# Mutating a minibinder against a Corynebacterium RluA family pseudouridine synthase

Target sequence: MVVNKPAGVPVHAGTGTRRGVIERIRDVYPDAELAHRIDKETSGALLIALNHAELRHLQRAFREQNVIRIYRAVVEGRWAGARDVKAPIARTPKTMVVSADGDDAHTRFRRVENRGPNTLVEAELITGRRHQIRVHAAHESHPIIGDRAYGSRTSAQRMFLHAYRLEFTLRNSERVVVTAPVREHKNRRS

Starting binder: MFTNKDFNEIFGVDDSGKYLEIILITIGKDGKVRIRRALVPIPDNEEKESEVLKRKVKELESQ

Structure prediction before any mutation:
Amino acid sequence: MVVNKPAGVPVHAGTGTRRGVIERIRDVYPDAELAHRIDKETSGALLIALNHAELRHLQRAFREQNVIRIYRAVVEGRWAGARDVKAPIARTPKTMVVSADGDDAHTRFRRVENRGPNTLVEAELITGRRHQIRVHAAHESHPIIGDRAYGSRTSAQRMFLHAYRLEFTLRNSERVVVTAPVREHKNRRS
Amino acid sequence: MFTNKDFNEIFGVDDSGKYLEIILITIGKDGKVRIRRALVPIPDNEEKESEVLKRKVKELESQ
């Protein structure tokens, strides 16, 4: 199953939240498990295993880097220079930081288009460290619009980060591409 | 100020924060992959949310 998660909904229960996405899905599929995570303030495609066999398959696929994860973001400033960010990430009490002592982290960025003084980018997660796109964008001096924790000074109603596309292989060896969302472009009404 | 409307326009999406979209991917007995989508409202009432979610998933499974 893939869930197109709205911003502001956590993937699982935690401090201050009784019910995230996975607890909701477990009302129907009691054995459902998260195969990966996205931030509370990030919207878009979240991959969920509905049973233990699916979980083992997806965990293996993530370990082997056989899951393609494409995000879209609006970042402050005109994106120039770095396209392939390999900067280790470490945890601090408040946030995540780039540190040589951190875990290996690798994000590929490409410019999609300029948006006035800002830039729409695509970000491919080669690794999946906590806040990785947010930390790497800020490290490049281009924080994500609305990402106050990582240095955005632009007023926004939300963080401009979206899990846009998942590409993965099913247990029957078929390749699946899921975009979040496709149908809204065709029939959207305000 | 960047709004939710600006987000939806730039990203070509409709994220109101009021819905959970479920994308059910199944392999049929014929070996065919089927992808089906449903919008599930996120109401303030937990019990009502659970009933709506169960109903929406059953509808997808029966297609």
């Amino acid at each position: 199953m893939v869930v197109n998660k709205p911003a502001g909904v956590p993937v699982h229960a935690g401090t201050g939240t009784r019910r995230g996405v996975i607890e909701r899905i477990r009302d129907v599929y009691p054995d459902a498990e998260l195969a990966h995570r996205i931030d509370k303030e990030t919207s878009g495609a979240l991959l969920i295993a509905l049973n233990h066999a699916e979980l083992r398959h997806l965990q293996r696929a993530f370990r082997e880097q056989n899951v393609i994860r494409i995000y879209r973001a609006v970042v402050e400033g005109r994106w120039a220079g770095a396209r392939d960010v390999k900067a280790p990430i470490a945890r601090t009490p408040k946030t995540m930081v780039v540190s040589a002592d951190g875990d290996d982290a690798h994000t590929r960025f490409r410019r999609v288009e300029n948006r006035g003084p800002n830039t729409l980018v695509e970000a491919e997660l080669i690794t999946g460290r906590r806040h990785q796109i947010r930390v790497h964008a800020a490290h490049e001096s281009h924080p994500i619009i609305g990402d106050r924790a990582y240095g955005s000074r632009t007023s926004a109603q939300r963080m401009f980060l979206h899990a846009y596309r998942l590409e993965f292989t099913l247990r029957n060896s078929e390749r699946v591409v899921v975009t979040a969302p496709v149908r809204e472009h065709k029939n959207r009404r305000s | 100020m960047f709004t939710n409307k600006d987000f939806n326009e730039i990203f070509g999406v409709d994220d109101s924060g009021k819905y959970l979209e479920i994308i059910l991917i199944t392999i049929g007995k014929d070996g065919k992959v089927r992808i089906r989508r449903a919008l599930v409202p996120i109401p303030d009432n937990e019990e009502k949310e659970s009933e709506v979610l169960k109903r929406k998933v059953k509808e997808l499974e029966s297609q």

All structures and effects on binding here are computed, not measured.

## L20R

Q: Does binding survive L20R intact?

A: No, it is predicted to weaken. On the binder's first strand, leucine packs against target V3. Arginine touches target P6 instead and approaches target R24, suggesting charge repulsion. The starting binder remains the template, the best design so far.

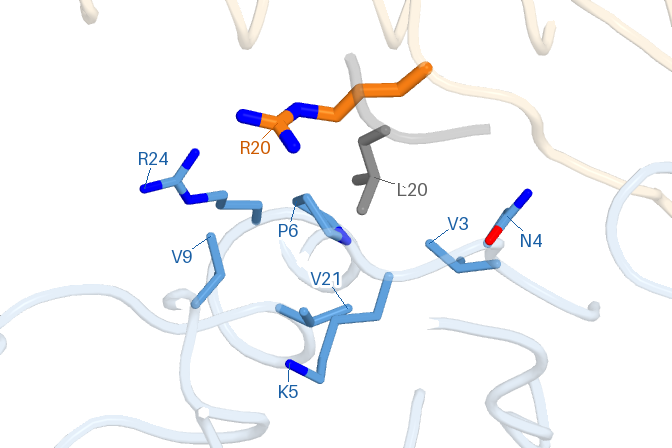
L20R near target V3, P6 and R24, with the old side chain gray, the new one orange and target residues blue. The close-ups each come from a single predicted structure, whose polar contacts are dashed; a bond that most other predictions lack is treated as absent in the text.

## G17I, K54H and E61L

Q: Should G17I, K54H and E61L be avoided?

A: Not necessarily; together they are predicted to be neutral. In the second helix, H54 keeps lysine's packing on target D27 and V28 and adds a hydrogen bond to D27's backbone, while L61 loses one to target Y29. These may offset each other. Loop position 17 only grazes target P6 either way. The template stays.

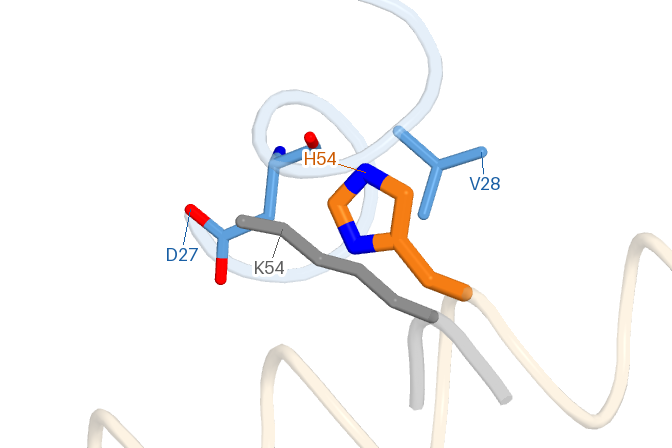
K54H beside target D27 and V28.

## N4Q, A38S and V57I

Q: Is the N4Q, A38S, V57I variant worth synthesizing for tighter binding?

A: Likely yes, as predicted binding improves. In the first helix, Q4 keeps a backbone hydrogen bond to target Q157, while second-strand position 38 has no lasting target contact before or after. The larger I57 may fit more snugly against valine's partners, target V28 and Y29, but no mutation can be credited alone. This variant becomes the template.

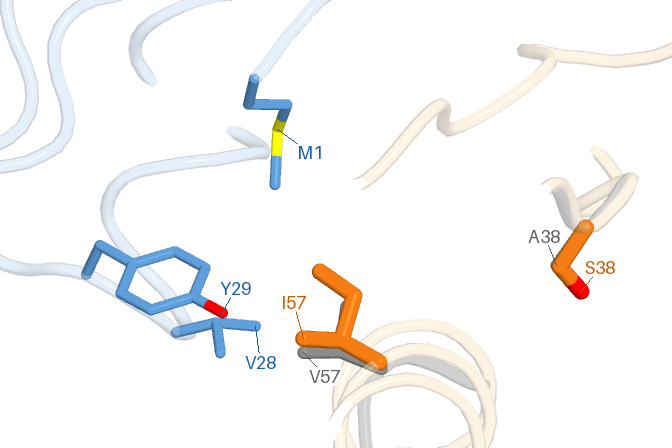
V57I and A38S with target M1, V28 and Y29.

## E46P

Q: Does binding survive E46P intact?

A: Yes, in the prediction. In the second helix, glutamate forms a salt bridge with target R18 and rests on R19, whereas proline only brushes R19. The bridge appears dispensable, and the template keeps E46.

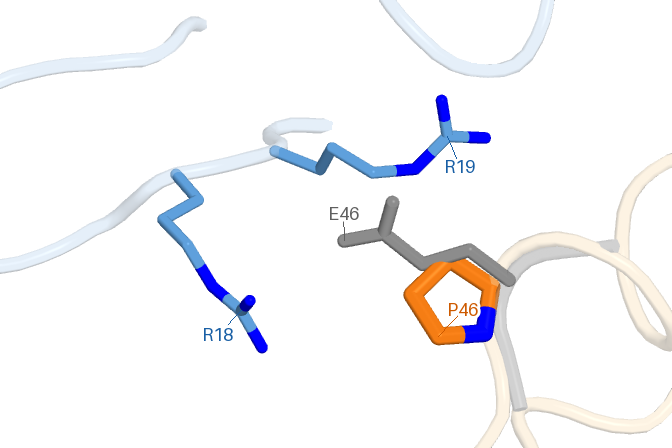
E46P near target R18 and R19.

## Q4E

Q: Should Q4E be avoided?

A: Not necessarily; its computed effect is neutral. Both residues hydrogen-bond to target Q157 through their backbone, which probably explains why the added charge matters little. Q4 stays.

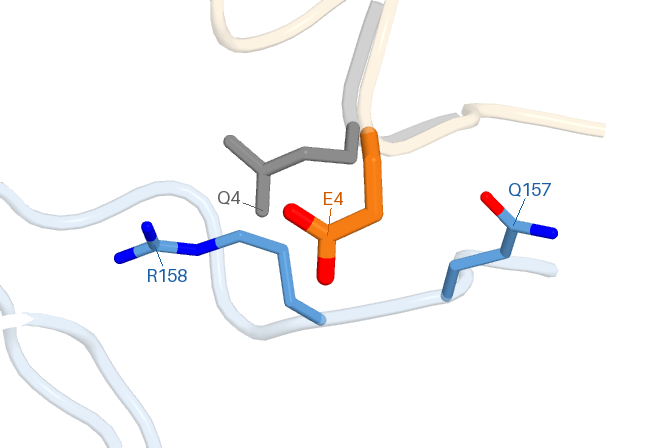
Q4E beside target Q157 and R158.

## L53M

Q: Is L53M worth synthesizing for tighter binding?

A: Probably not; predicted binding looks unchanged. This second-helix residue trades packing on target R24 and V28 for nearby I25, apparently an even exchange of nonpolar contact. L53 stays.

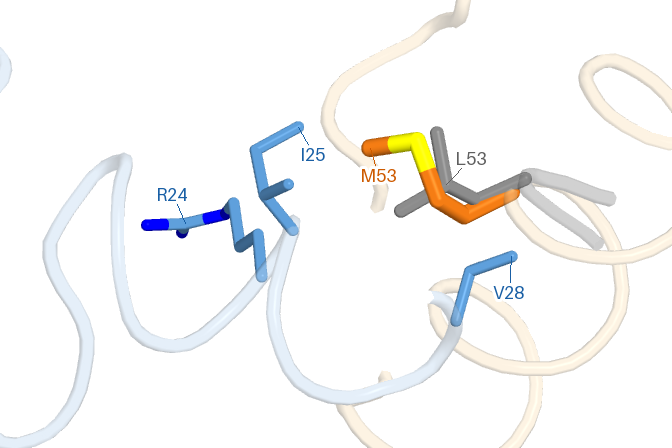
L53M with target R24, I25 and V28.

## E21Y

Q: Does binding survive E21Y intact?

A: No, modelled binding weakens. Tyrosine preserves the first strand's backbone pairing with target N4 but drops glutamate's additional hydrogen bond to it. Binder D15 also loses its contacts with target P6, A7 and R158. Either loss could contribute, and E21 stays.

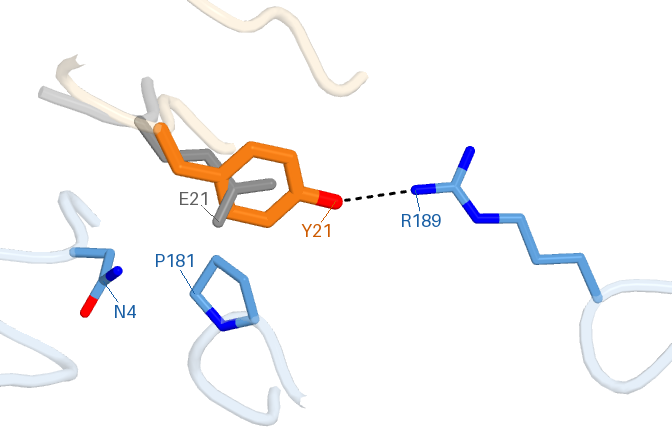
E21Y near target N4, P181 and R189.

## E21Q

Q: Should E21Q be avoided?

A: Yes, predicted binding drops. Glutamine gains contacts with target P181 and V182, but also gives up the additional bond to target N4, and binder R37 loses its bond to target T179's backbone. Glutamate's charged group seems to matter beyond its shape. The template is unchanged.

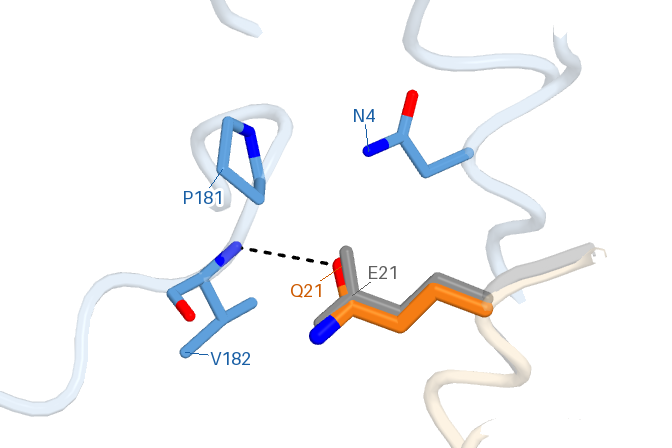
E21Q with target N4, P181 and V182.

## F2Q, F7Y and F11Y

Q: Is the F2Q, F7Y, F11Y variant worth synthesizing for tighter binding?

A: No, it is predicted to bind worse. These phenylalanines, in the opening loop and first helix, cover a largely nonpolar patch around target F160. The binder shifts, Q2 and Y7 lose stable contact, and Y11 retains only target R72 and L120. Adding polar groups at all three sites may be too much for this patch. The template stands.

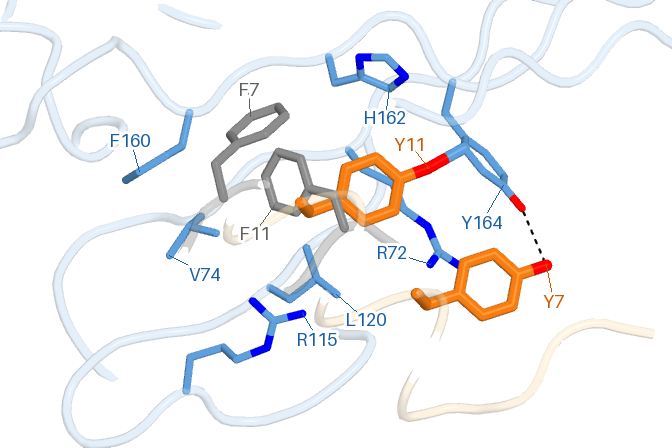
F11Y and F7Y near target R72, L120, F160 and H162.

## I10W

Q: Does binding survive I10W intact?

A: Yes, computed binding holds. This first-helix position keeps target V74 and R115 and swaps L120 for F160, suggesting that the extra bulk fits without benefit. I10 stays.

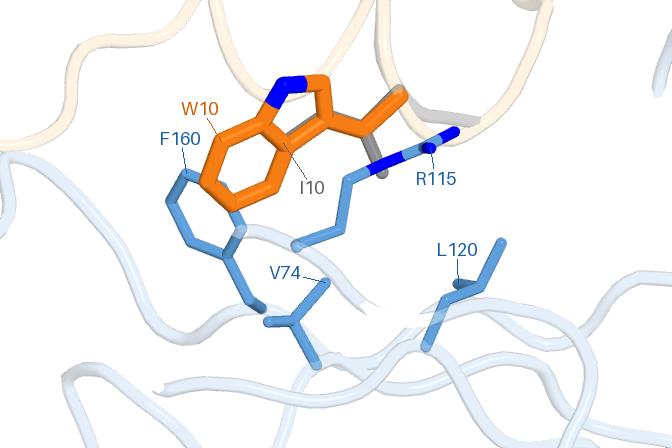
I10W among target V74, R115, L120 and F160.

## F7Q

Q: Should F7Q be avoided?

A: Not necessarily; it is modelled as neutral. Glutamine gives up the ring's packing on target F160 and H162 but hydrogen-bonds to target R158. That bond and a new salt bridge from binder E9 to target R115 may compensate. F7 stays.

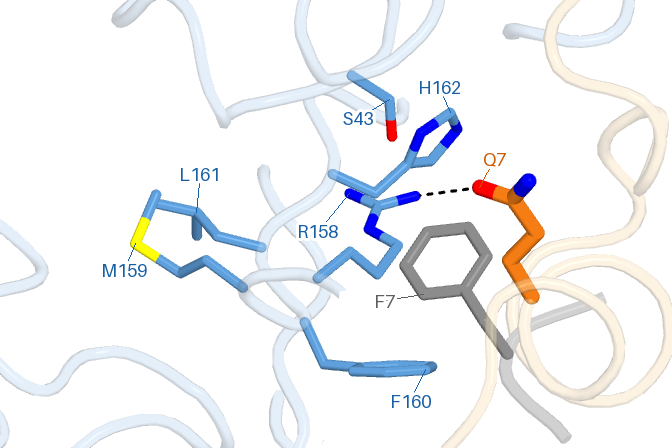
F7Q near target R158, F160 and H162.

## D15E

Q: Is D15E worth synthesizing for tighter binding?

A: Probably not; predicted binding is about the same. Either acid in this loop touches target P6, hydrogen-bonds to A7's backbone and forms a salt bridge with R158, so length seems unimportant. D15 stays.

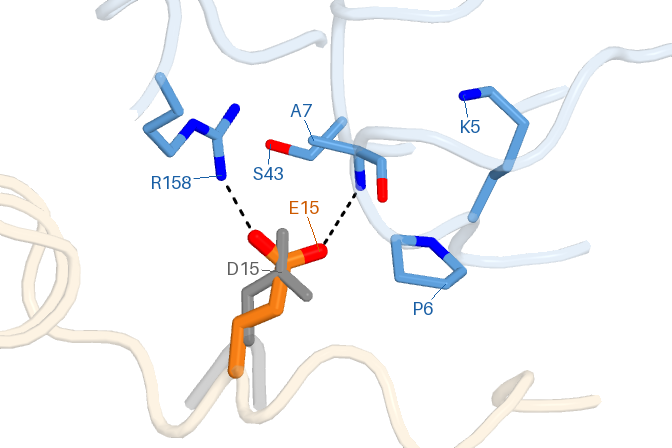
D15E with target P6, A7 and R158.

## N8G, L24I and E46K

Q: Does binding survive N8G, L24I and E46K intact?

A: No, it is expected to weaken. K46 replaces the bridge to target R18 with a positive charge near target R19, and first-strand I24 makes firmer contact with target M1. Position 8 stays clear of the target, though glycine can destabilize a helix. Since E46P is tolerated, repulsion or helix flexibility seems likelier than the lost bridge. None is kept.

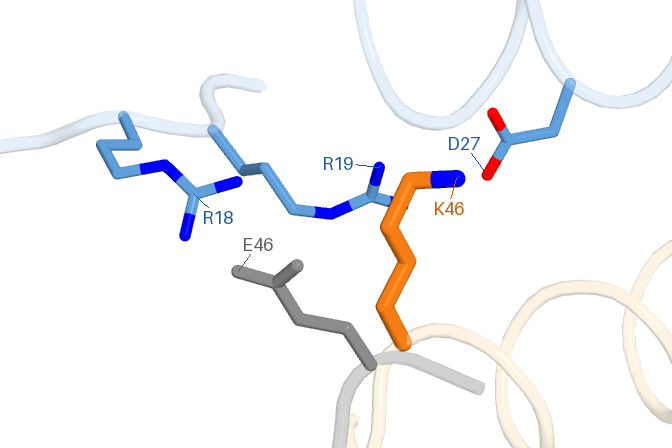
E46K near target R18, R19 and D27.

## L20I, E21D and E46A

Q: Should L20I, E21D and E46A be avoided?

A: As a set, yes; predicted binding drops. I20 loosens leucine's packing on target V3 and P6, the shorter D21 loses the additional bond to target N4, and A46 loses the bridge to target R18. Earlier variants point toward the two strand mutations, though neither is isolated. The template stays.

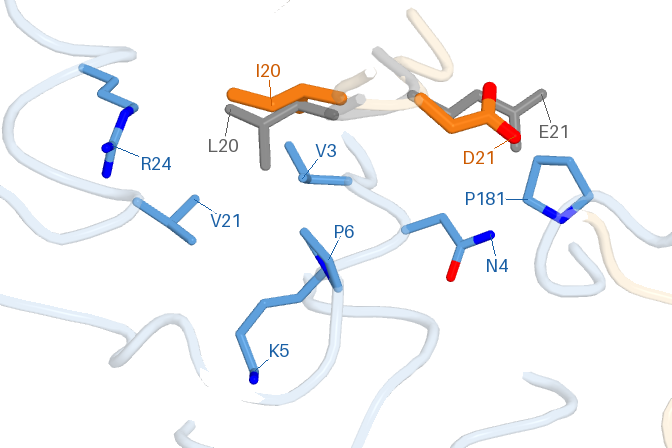
E21D and L20I near target V3, N4, P6 and R24.

## F11I, E21D and E46R

Q: Is the F11I, E21D, E46R variant worth synthesizing for tighter binding?

A: No, modelled binding is worse. I11 gains a backbone bond to target R72 but loses V74, L120 and F160, while R46 brings positive charge near target R19. Here D21 keeps both bonds to target N4, so retaining them is not enough. The cause cannot be assigned to one mutation, and none is kept.

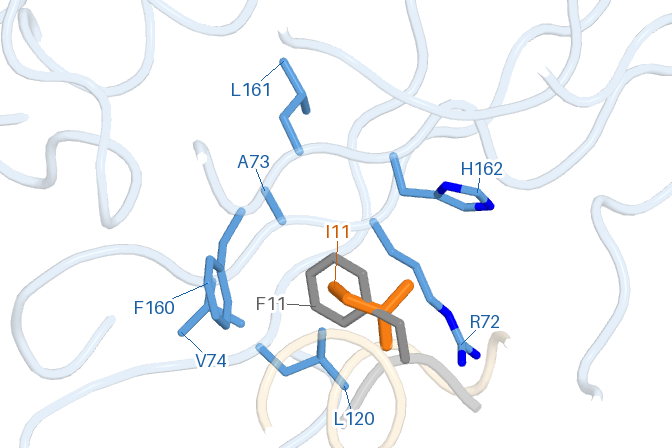
F11I among target R72, V74, L120, F160 and H162.

## F11D, L24M and E49A

Q: Does binding survive F11D, L24M and E49A intact?

A: Yes, according to the prediction. Yet D11 has no lasting target contact, and second-helix A49 loses salt bridges to target R19 and R24. M24 settles on target M1, and binder F7 and L53 gain packing on target V74 and I25, respectively, but the contacts do not readily explain this tolerance. The template stands.

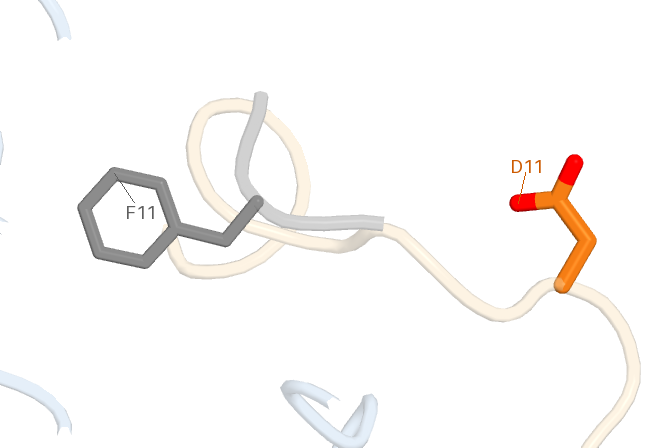
F11D, with the old binder overlaid on the new pose and no target residue close enough to draw.

## P43D

Q: Should P43D be avoided?

A: No, it boosts predicted binding. Neither residue at this loop position touches the target consistently, and binder D15 even loses its bond to target A7. The contacts do not explain the gain; altered loop flexibility or charge might. This variant becomes the template.

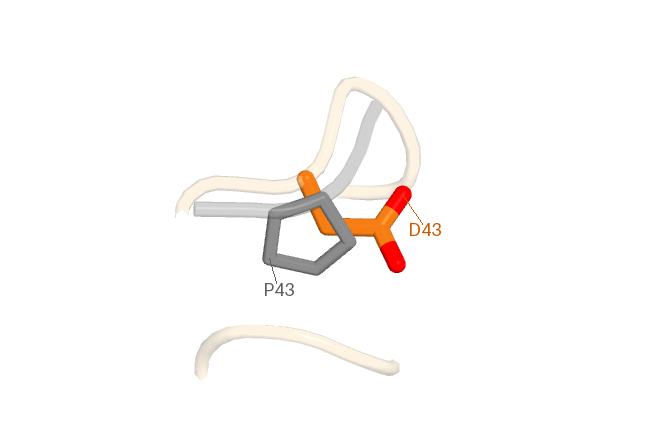
P43D, with no target residue close enough to draw.

## F2L

Q: Is F2L worth synthesizing for tighter binding?

A: Probably not; computed binding looks unchanged. Leucine loses target I145 and T154 but keeps packing on A156 and F160 and backbone bonds to S155 and Q157, which apparently suffice. F2 stays.

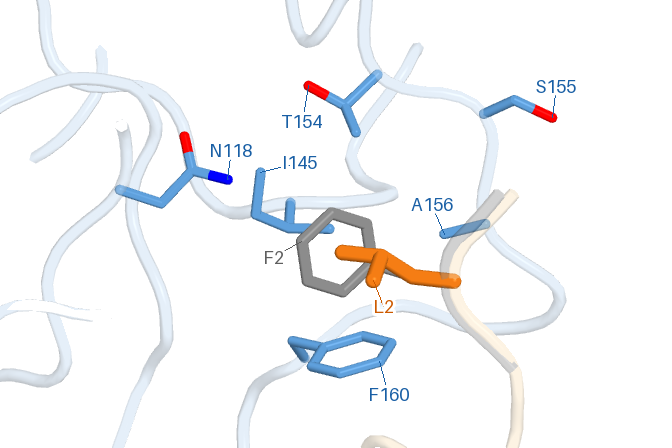
F2L near target I145, T154, S155, A156 and F160.

## What this target wants from a binder

The best design carries N4Q, A38S, P43D and V57I, and its predicted binding is far better than the starting binder's, with a confidently modelled interface.

Final binder: MFTQKDFNEIFGVDDSGKYLEIILITIGKDGKVRIRRSLVPIDDNEEKESEVLKRKIKELESQ

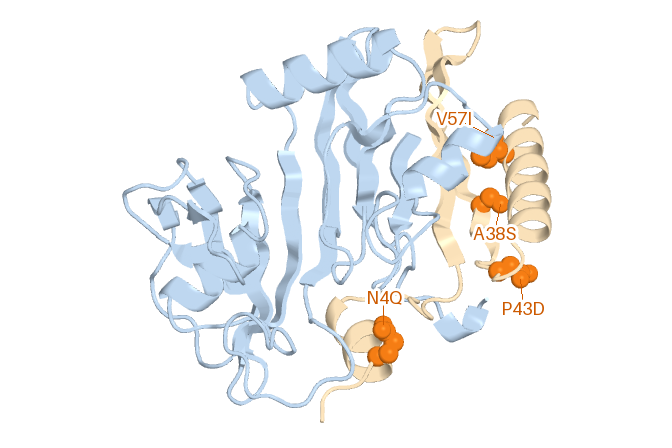
The final complex, with the target pale blue, the binder pale orange and side chains that differ from the start as orange spheres.

The predictions favor keeping the binder's first strand paired with target V2 and N4, with leucine at 20 and glutamate at 21. Every variant altering either position fares worse. Binder I23, I25, I27 and V33, never mutated here, extend nonpolar packing across target V178, F168 and L170.

Binder F2, F7, I10 and F11 cover the patch around target V74, L120 and F160. Nonpolar side chains suit it, although variants replacing just one can hold their predicted binding, even with a polar residue. Binder D15 supplies an acid for target R158, and glutamate serves equally well.

On the second helix, the models favor nonpolar residues at 53 and 57 against the target's V28 region, while the salt bridges from 46 and 49 appear optional. They also favor aspartate at 43, outside the interface.

The predictions argue against making binder positions 2, 7 and 11 more polar all at once, against arginine at 20 near target R24 and, less certainly, against positive charge at 46 near target R19.